Side-chain chemistry of an antibody Fv at the surface of an iron-sulfur cluster biosynthesis protein

A binder at this site must reconcile several kinds of chemistry in a small space. The target, an iron-sulfur cluster biosynthesis family protein from Bacillaceae, presents a helix bearing both acids and lysines beside a hairpin of strands with exposed backbone and hydrophobic side chains. Covering the nonpolar surface risks stripping water from the polar groups nearby, which then need new partners. All structures and outcomes below are computed, so each verdict comes from prediction and none from an assay.

Target sequence: MTPTISLDEDAKKFIEKKGNILTIFRSDVRSCCFVYEDVGVKYNSPKNVNYQYIEQEGLSIYVQNNLYFKNNHLNVGLSGIGPFKNIYIEGLDRF

Starting Fv: VH: QVQLQESGPGLVAPSQSLSITCTVSGFSLTGAVDNWVRQPPGKGLEWLGMINSSGRTLYNSALKSRLSISKDNSKSQVFLKMNSLHTDDTARYYCARSDLDDGIYWGQGTTLTVSS VL: DIVLTQSPASLSASVGETVTITCRASGNIGDELAWYQQKQGKSPQLLVYYTNTLYDGVPSRFSGSGSGTQYSLKINSLQPEDFGSYYCQHSNSRTTTFGGGTKLEIK

Predicted complex (target, then binder):
């Protein structure tokens, strides 16, 4: 099921500077005692078909098929300091 | 020219709350991300958290339960609030603004002393 | 979260010497490392970002290098205005971390 997306204006402008492509993929976090689900981002198209494609506000957004979001909705925000700005994703449906 | 100025109470007793205001003047930046960083006397820099132009916040996980960052865009102000102060919170508090370019603009910082 | 460990914690050097400060990350940070200079009583100032890119206006005697988990800041021909504290910094999408700092004192 294709999720709905809220794009913050500052995040949208940052993705535009990166080339209008956002790929959202599953990136598990490992610690000494457990593994939990997280998300990562890239600014280029994925190489395989395991992604849902959403064109929104002039951006090409790819969301990996094995990601699930609360209320089937995700938020795209901008974070970071100085030269290290990044996109972060909110709404991941975790146990 | 972007300029940031922190203002705060200077001296606060333990267990009370801190409120520091960062006032930003100069060029209005699209996509601004504002960060708070503190530095205890003679020690290193510690990131506290951020607020972006859309109002979303992220916090240092060790301090998250005591921190609140907010902003008033109409006044070009960013606020840091911290509850349950301890003497270890004595530090110089900085705000820093980043735009979508690679730059970062720091305030001069304001000193907070937590003492009886 | 990534932890940045700087070494040395302090060092003394004479004007004209070359010094190197190191920063070790607890995991691969993909060249996303910045260096800041902080003179006594002043706010931090960006020197280098993306490992080896000098920020606008920074003298060329400063240079950064490294990859993976190991990074260095080199100051050639040390000048009187270069003493102060130096911090490495990294951010991922959710957190920002600074190294513990290196205090550079003039002999």
């Amino acid at each position: 099921m294709t999720p709905t997306i809220s794009l913050d204006e500052d995040a949208k402008k940052f993705i535009e500077k990166k080339g209008n492509i956002l790929t959202i993929f599953r990136s598990d976090v490992r610690s000494c005692c457990f593994v939990y689900e997280d998300v990562g981002v890239k600014y280029n198209s994925p190489k395989n078909v395991n992604y849902q494609y959403i064109e929104q506000e002039g951006l090409s957004i790819y969301v990996q098929n094995n990601l699930y979001f609360k209320n089937n909705h995700l938020n795209v925000g901008l974070s970071g300091i100085g030269p290290f700005k990044n996109i972060y994703i909110e709404g991941l449906d975790r146990f | 020219q972007v300029q940031l100025q922190e203002s705060g109470p200077g001296l606060v007793a333990p267990s009370q709350s801190l409120s520091i205001t960062c006032t930003v003047s100069g060029f209005s930046l699209t996509g601004a991300v504002d960060n708070w960083v503190r530095q205890p006397p003679g020690k290193g820099l510690e990131w506290l958290g951020m607020i972006n132009s859309s109002g979303r916040t992220l916090y240092n996980s060790a301090l998250k339960s005591r921190l609140s960052i907010s902003k008033d865009n109409s006044k070009s102000q960013v606020f840091l609030k911290m509850n349950s102060l301890h003497t270890d919170d004595t530090a110089r508090y900085y705000c820093a603004r980043s735009d979508l370019d690679d730059g970062i603009y720091w305030g001069q910082g304001t000193t907070l002393t937590v003492s009886s | 979260d990534i932890v940045l460990t700087q070494s040395p914690a302090s060092l003394s050097a004479s004007v004209g010497e070359t010094v190197t400060i190191t920063c070790r990350a607890s995991g691969n940070i993909g060249d996303e490392l910045a260096w800041y200079q902080q003179k006594q009583g002043k706010s931090p100032q960006l020197l280098v970002y993306y490992t080896n890119t000098l920020y606008d206006g920074v003298p060329s005697r400063f240079s950064g290098s490294g990859s993976g988990t190991q990074y260095s800041l080199k100051i050639n021909s040390l000048q009187p205005e270069d003493f102060g504290s130096y911090y490495c910094q990294h951010s991922n999408s959710r957190t920002t971390t600074f190294g513990g700092g290196t205090k550079l004192e003039i002999k």

Numbering runs sequentially along each chain and follows no antibody scheme. Binder residues are marked VH or VL, and unmarked residues belong to the target. Initially, VH CDR-H2 faces D8, D10 and Y88, CDR-H3 reaches K17 and the hairpin turn, and VL surrounds P83 and F84. Each candidate is built from and compared with the working design, the best so far, which changes only when a candidate surpasses it.

Where VH L58N/D99T is made, predicted affinity falls steeply. VH L58 in CDR-H2 rests against Y88, whereas the polar asparagine only grazes it. VH T99 in CDR-H3 keeps the backbone hydrogen bond to K85, but the neighbouring VH D101 loses its salt bridge to K17. Lost hydrophobic cover on Y88 is a plausible cause, although either substitution could be responsible.

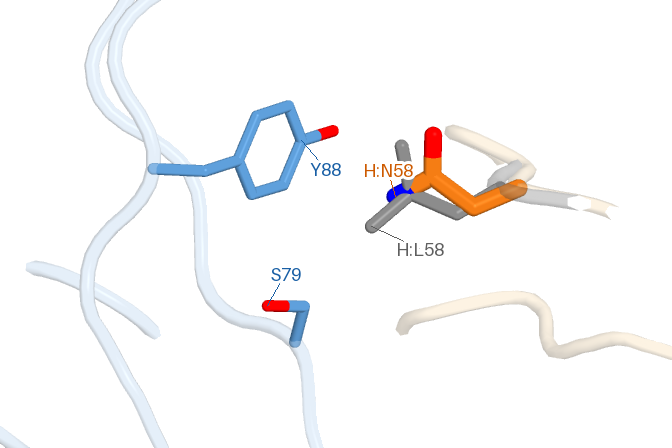
VH L58N beside target S79 and Y88, with the old side chain gray, the new one orange and target residues blue. In every panel, a dashed line is a polar contact in that particular model; the description keeps to bonds found in a majority of the models.

The effect of VH T57F on modelled target engagement is negligible. Threonine and phenylalanine alike make only marginal contact with Y88 from this CDR-H2 position, so the added ring apparently finds little to cover. The starting Fv remains the working design.

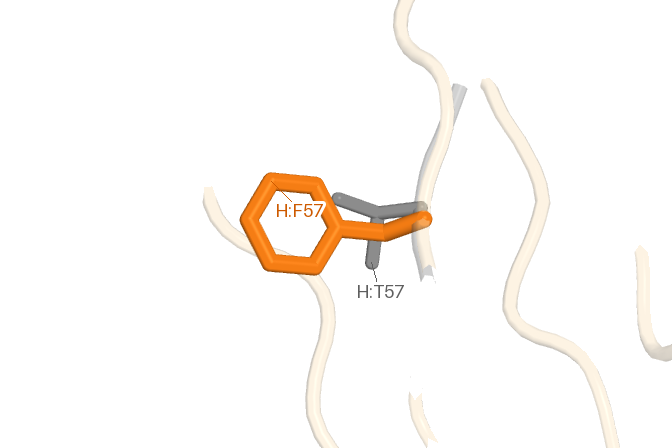
VH T57F, with no target residue close enough to be drawn.

As a result of VH V33W, predicted affinity holds. The CDR-H1 valine touches L78, and tryptophan adds contact with K85 and a hydrogen bond to the G80 backbone. However, VH N52 gives up its bond to the L78 backbone and VH D99 its bond to K85. The gains and losses may cancel, and valine stays.

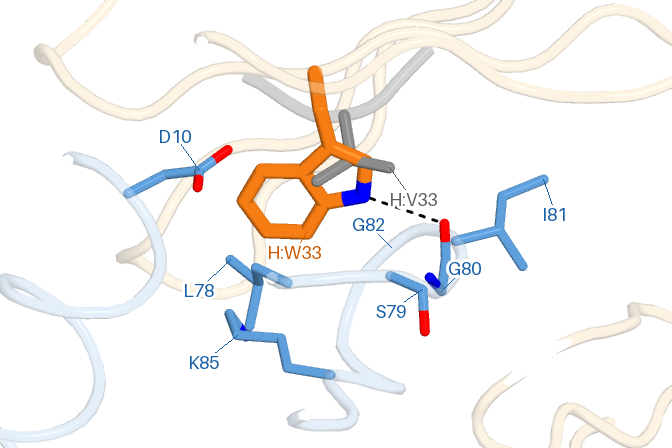
VH V33W among target L78, S79, G80 and K85.

As far as predicted binding goes, VH N52S/D102G with VL S93P is neutral. VH S52 bonds to D10 in place of the L78 backbone, and VH G102 surrenders most of the aspartate's contact with P83. In CDR-L3, VL P93 retains the backbone bond to S79 and the contact with Y88 while also reaching N86. The set is not adopted.

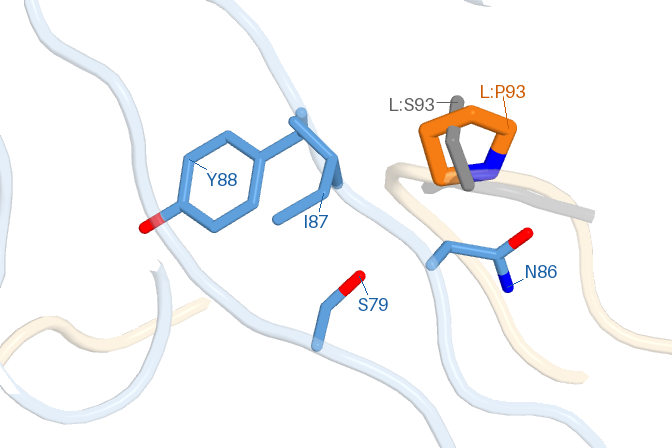
VL S93P beside target S79, N86 and Y88.

Under VH R56N/S98D, the interface is expected to become much weaker. The candidate cannot be placed reliably on the target, so only the old contacts offer clues. VH R56 forms salt bridges with D8 and E90 and lies against Y88, while VH S98 bonds to the G82 backbone. Removing a cation from this acidic surface and adding an anion near the turn could each be costly.

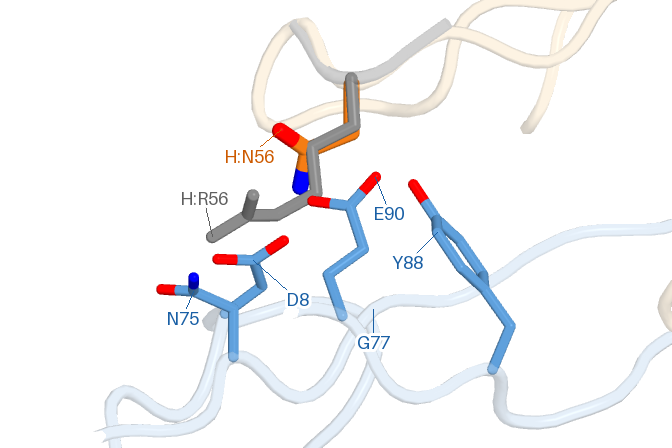
VH R56N laid onto the earlier design's pose, near target D8, Y88 and E90.

Where VH G31L is made, predicted affinity climbs. Glycine at this CDR-H1 position scarcely reaches the target, but leucine lies against D10 and K13 on the helix. Even charged residues have nonpolar stems, and covering them probably outweighs the contacts that VH L100 loses with K13 and F14. This candidate becomes the working design.

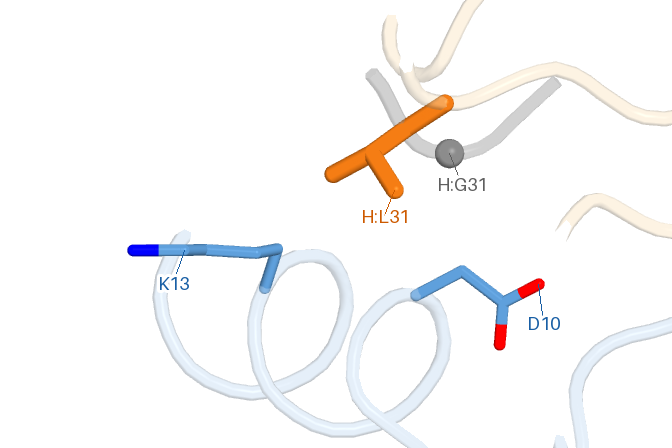
VH G31L beside target D10 and K13.

The effect of VH N52D on modelled engagement is a large reduction. Asparagine hydrogen-bonds to the L78 backbone, whereas the aspartate candidate yields no dependable binding arrangement. Since the side chains are nearly the same size, charge is the likely cause: a carboxylate cannot donate a hydrogen bond and would sit near D8 and D10. Asparagine is retained.

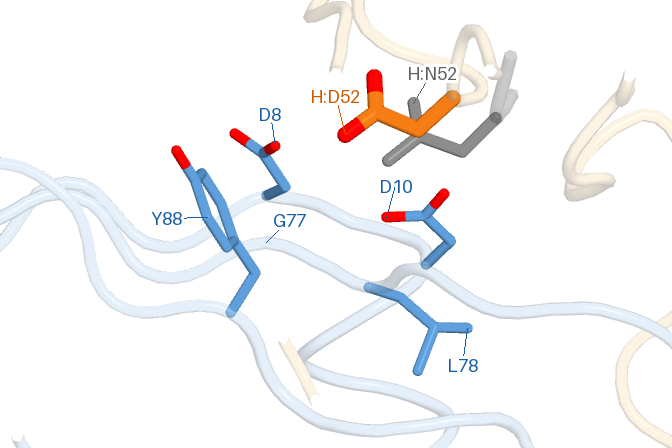
VH N52D near target D8, D10 and L78.

As a result of VH V33I with VL S93P, predicted affinity increases. VH I33 extends the valine's contact with L78 to S79 and K85, without the hydrogen-bond losses seen with tryptophan. VL P93 again adds N86 to its contacts and may stiffen its loop. Their shares cannot be separated, and both enter the working design.

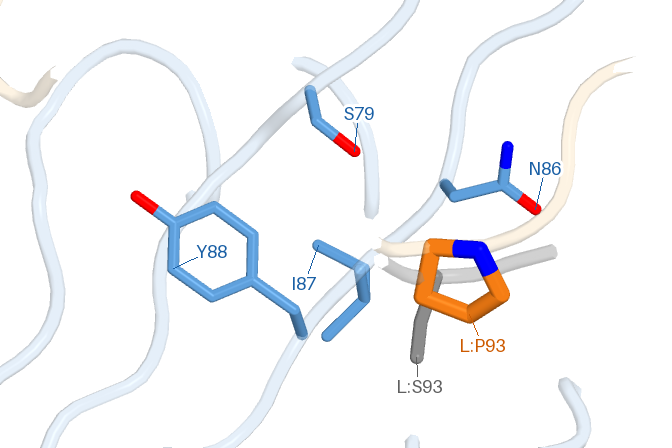
VL S93P against target S79, N86 and Y88.

As far as predicted binding goes, VH S98D with VL Y49W/N92L is strongly detrimental. VH D98 keeps the bond to G82 and gains a salt bridge with K85, but the backbone bonds from VH D99 and VH D101 to that lysine disappear. In the framework, VL W49 touches P83 but loses the tyrosine's contact with F84, while VL L92 preserves a backbone bond to N86. The new ion pair may not repay the disturbance around the turn.

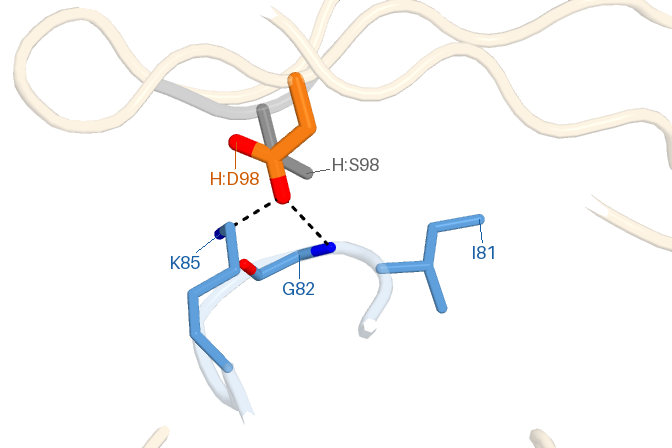
VH S98D near target I81, G82 and K85.

Under VH N52I/L58I with VL A34N, the interface is expected to become far weaker. The Fv adopts a different pose, with VH I52 against V29 and Y36, VH I58 against Y36 and target R94, and VL N34 against C33. Their former partners are L78, Y88 and F84, respectively. Losing the hydrogen bond at VH 52, or putting an amide where alanine meets F84, could disfavor the original site.

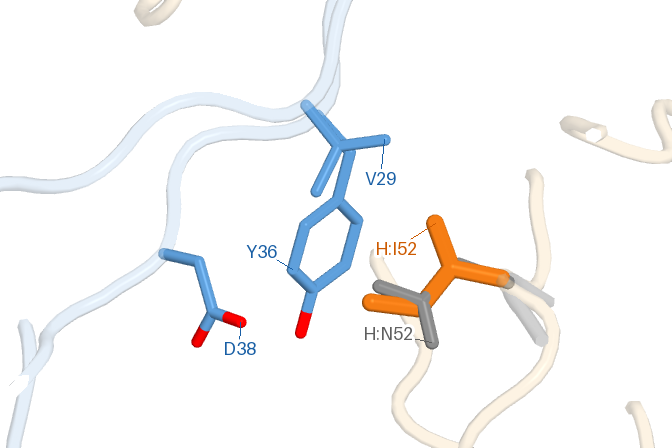
VH N52I near target V29, Y36 and D38, with the old binder laid onto the new pose.

Where VH I33V/N52V/L100F is made, predicted affinity drops sharply. No trustworthy complex emerges. The candidate shortens VH I33, removes the polar group that bonds to L78, and enlarges a CDR-H3 leucine lying loosely between helix and hairpin. Valine at VH 33 has already supported the modelled pose, so suspicion falls mainly on the other two substitutions.

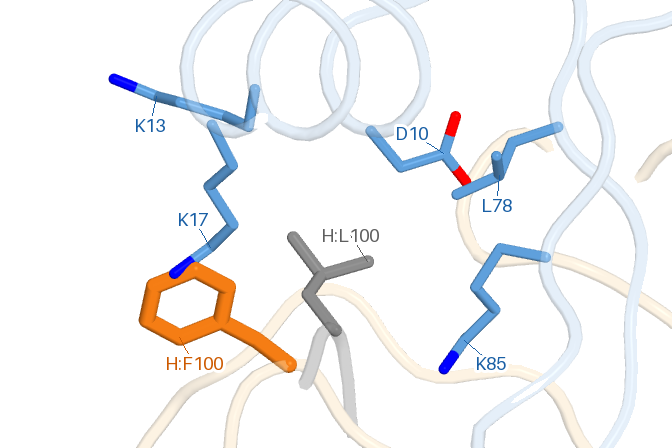
VH L100F laid onto the earlier design's pose, near target K13, K17, L78 and K85.

The effect of VH N52S on modelled engagement is minimal. Serine lacks the bond to the L78 backbone and only brushes D10 and L78, so that bond appears dispensable. What serine shares with asparagine, and aspartate lacks, is an uncharged polar group. The working design keeps asparagine.

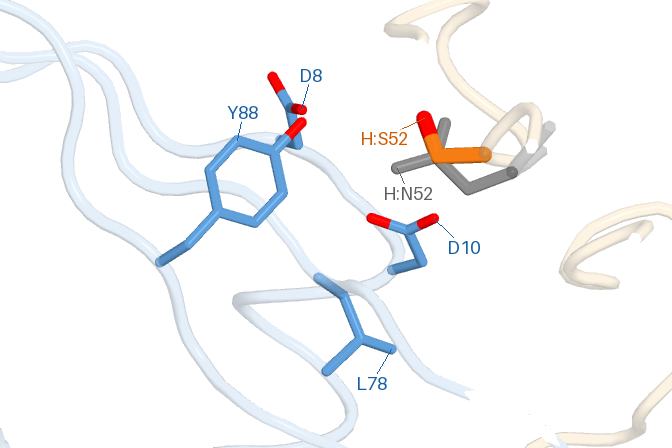
VH N52S near target D8, D10 and L78.

As a result of VL E32L, predicted affinity is essentially unchanged. The CDR-L1 glutamate lies at the fringe of F84 and N86, and leucine makes no more than glancing contact with F84. Added hydrophobicity presumably buys little when so little surface is buried, and the substitution is set aside.

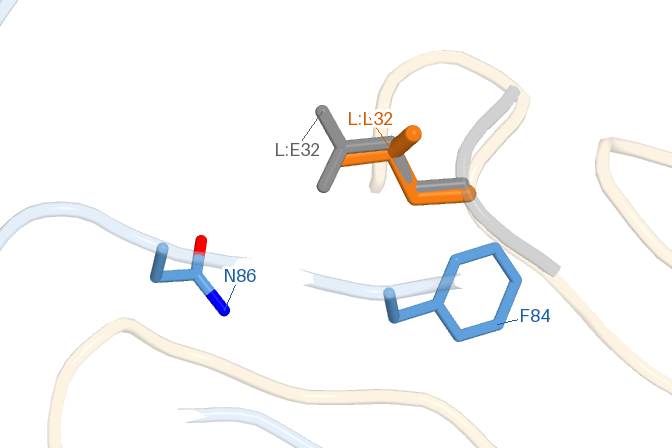
VL E32L near target F84 and N86.

As far as predicted binding goes, VH A32V/L58F with VL T96I is beneficial. VH F58 covers S79 as well as Y88, and both VH N52 and VH R56 gain contact with that tyrosine. In CDR-L3, VL I96 settles against G80 and I81, which threonine hardly engages. VH 32 has no consistent target contact before or after. Fuller packing along the hairpin may explain the gain, and all three substitutions join the working design.

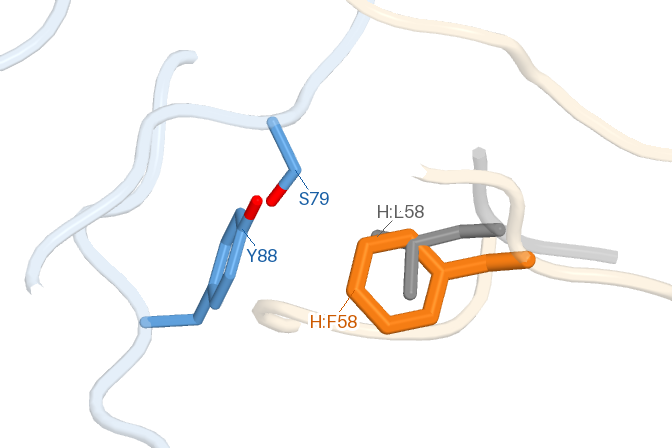
VH L58F beside target S79 and Y88.

Under VH S54Y/D102V with VL L33V, the interface is expected to weaken greatly. VH Y54 exchanges the serine's hydrogen bond to D8 for nonpolar contact with it and a bond to the E9 backbone. VH V102 still touches P83, and VL 33 remains peripheral to F84. Covering an acid while removing its partner could be unfavorable, but these modest changes do not clearly explain so large a loss.

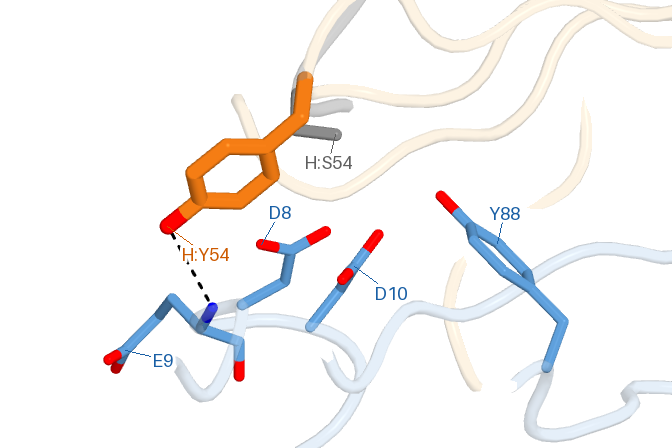
VH S54Y near target D8, E9 and D10.

Where the reversion VL I96T is made, predicted affinity is preserved. Threonine loses contact with G80 but still meets I81. Isoleucine stays in the working design, yet this result suggests that the earlier gain owes more to VH A32V or VH L58F, of which only the latter engages the target directly.

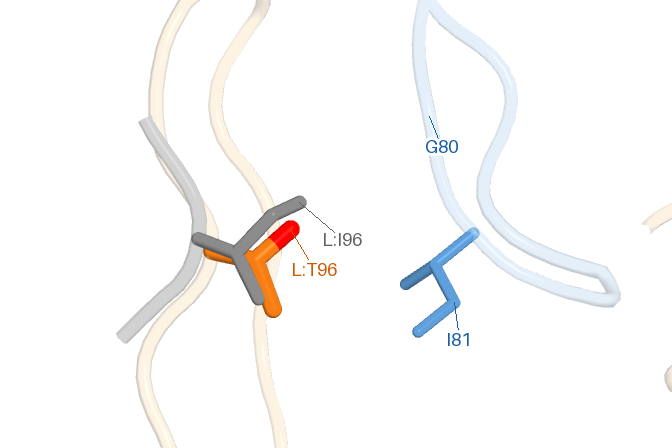
VL I96T beside target G80 and I81.

The effect of VH N52E/S98T/G103K on modelled engagement is a severe reduction. VH E52 keeps a hydrogen bond to Y88 but loses the one to L78 and brings its negative charge close to D8. VH T98 still bonds to G82 but leaves I81, and VH K103 finds no stable partner where glycine skims G82. Repulsion at VH 52 would agree with the aspartate result, although the other substitutions may contribute.

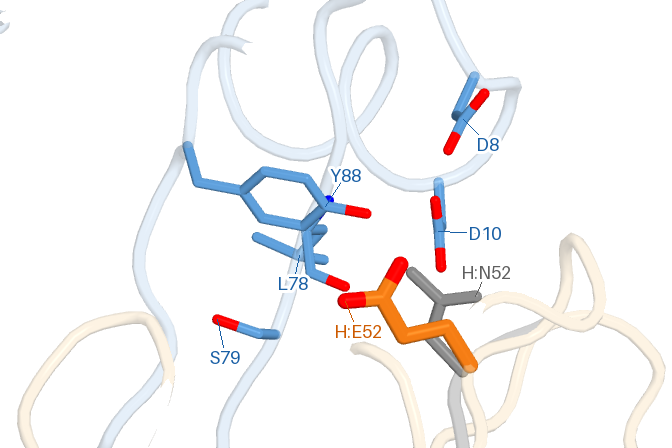
VH N52E near target D8, D10, L78 and Y88.

The best design overall carries VH G31L/A32V/V33I/L58F and VL S93P/T96I. It is predicted to bind far better than the starting Fv, and its interface is modelled with confidence.

Final Fv: VH: QVQLQESGPGLVAPSQSLSITCTVSGFSLTLVIDNWVRQPPGKGLEWLGMINSSGRTFYNSALKSRLSISKDNSKSQVFLKMNSLHTDDTARYYCARSDLDDGIYWGQGTTLTVSS VL: DIVLTQSPASLSASVGETVTITCRASGNIGDELAWYQQKQGKSPQLLVYYTNTLYDGVPSRFSGSGSGTQYSLKINSLQPEDFGSYYCQHSNPRTITFGGGTKLEIK

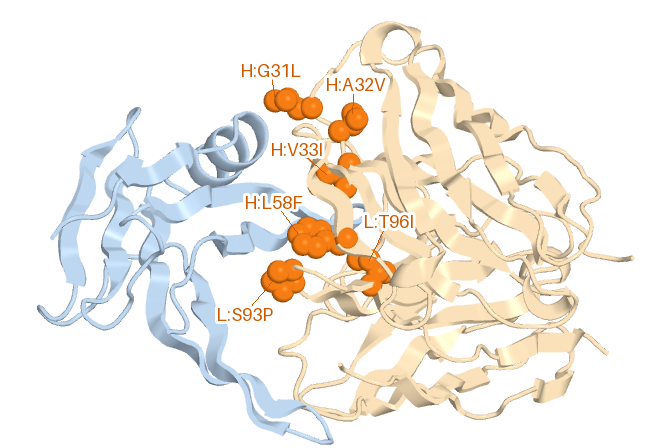
The final complex, with the target pale blue, the binder pale orange and side chains that differ from the start as orange spheres.

The predictions favor hydrophobic side chains where they can reach the target's surface: leucine at VH 31 against D10 and K13 and, on evidence from combined substitutions, isoleucine at VH 33 over L78, phenylalanine at VH 58 over Y88 and proline at VL 93. Added hydrophobicity at VH 57, VL 32 or VL 96, or tryptophan at VH 33, brings no clear predicted benefit.

The favored designs also keep their polar partners. VH 52 suits a small, neutral, polar residue such as asparagine or serine, and VH S53 and VH S54 bond to D10 and D8. VH R56 and VL R94 pair with E90, and VH D101 with K17. Around the turn, VH N35 and VH S98 bond to the target backbone, while VL A34, VL Y49 and VL Y50 enclose P83 and F84. The clearest thing to avoid is negative charge at VH 52. Branched hydrophobic residues there, and replacements of VH S54, VH R56 or VH S98, also warrant caution, although they appear only in combinations predicted to bind much more weakly.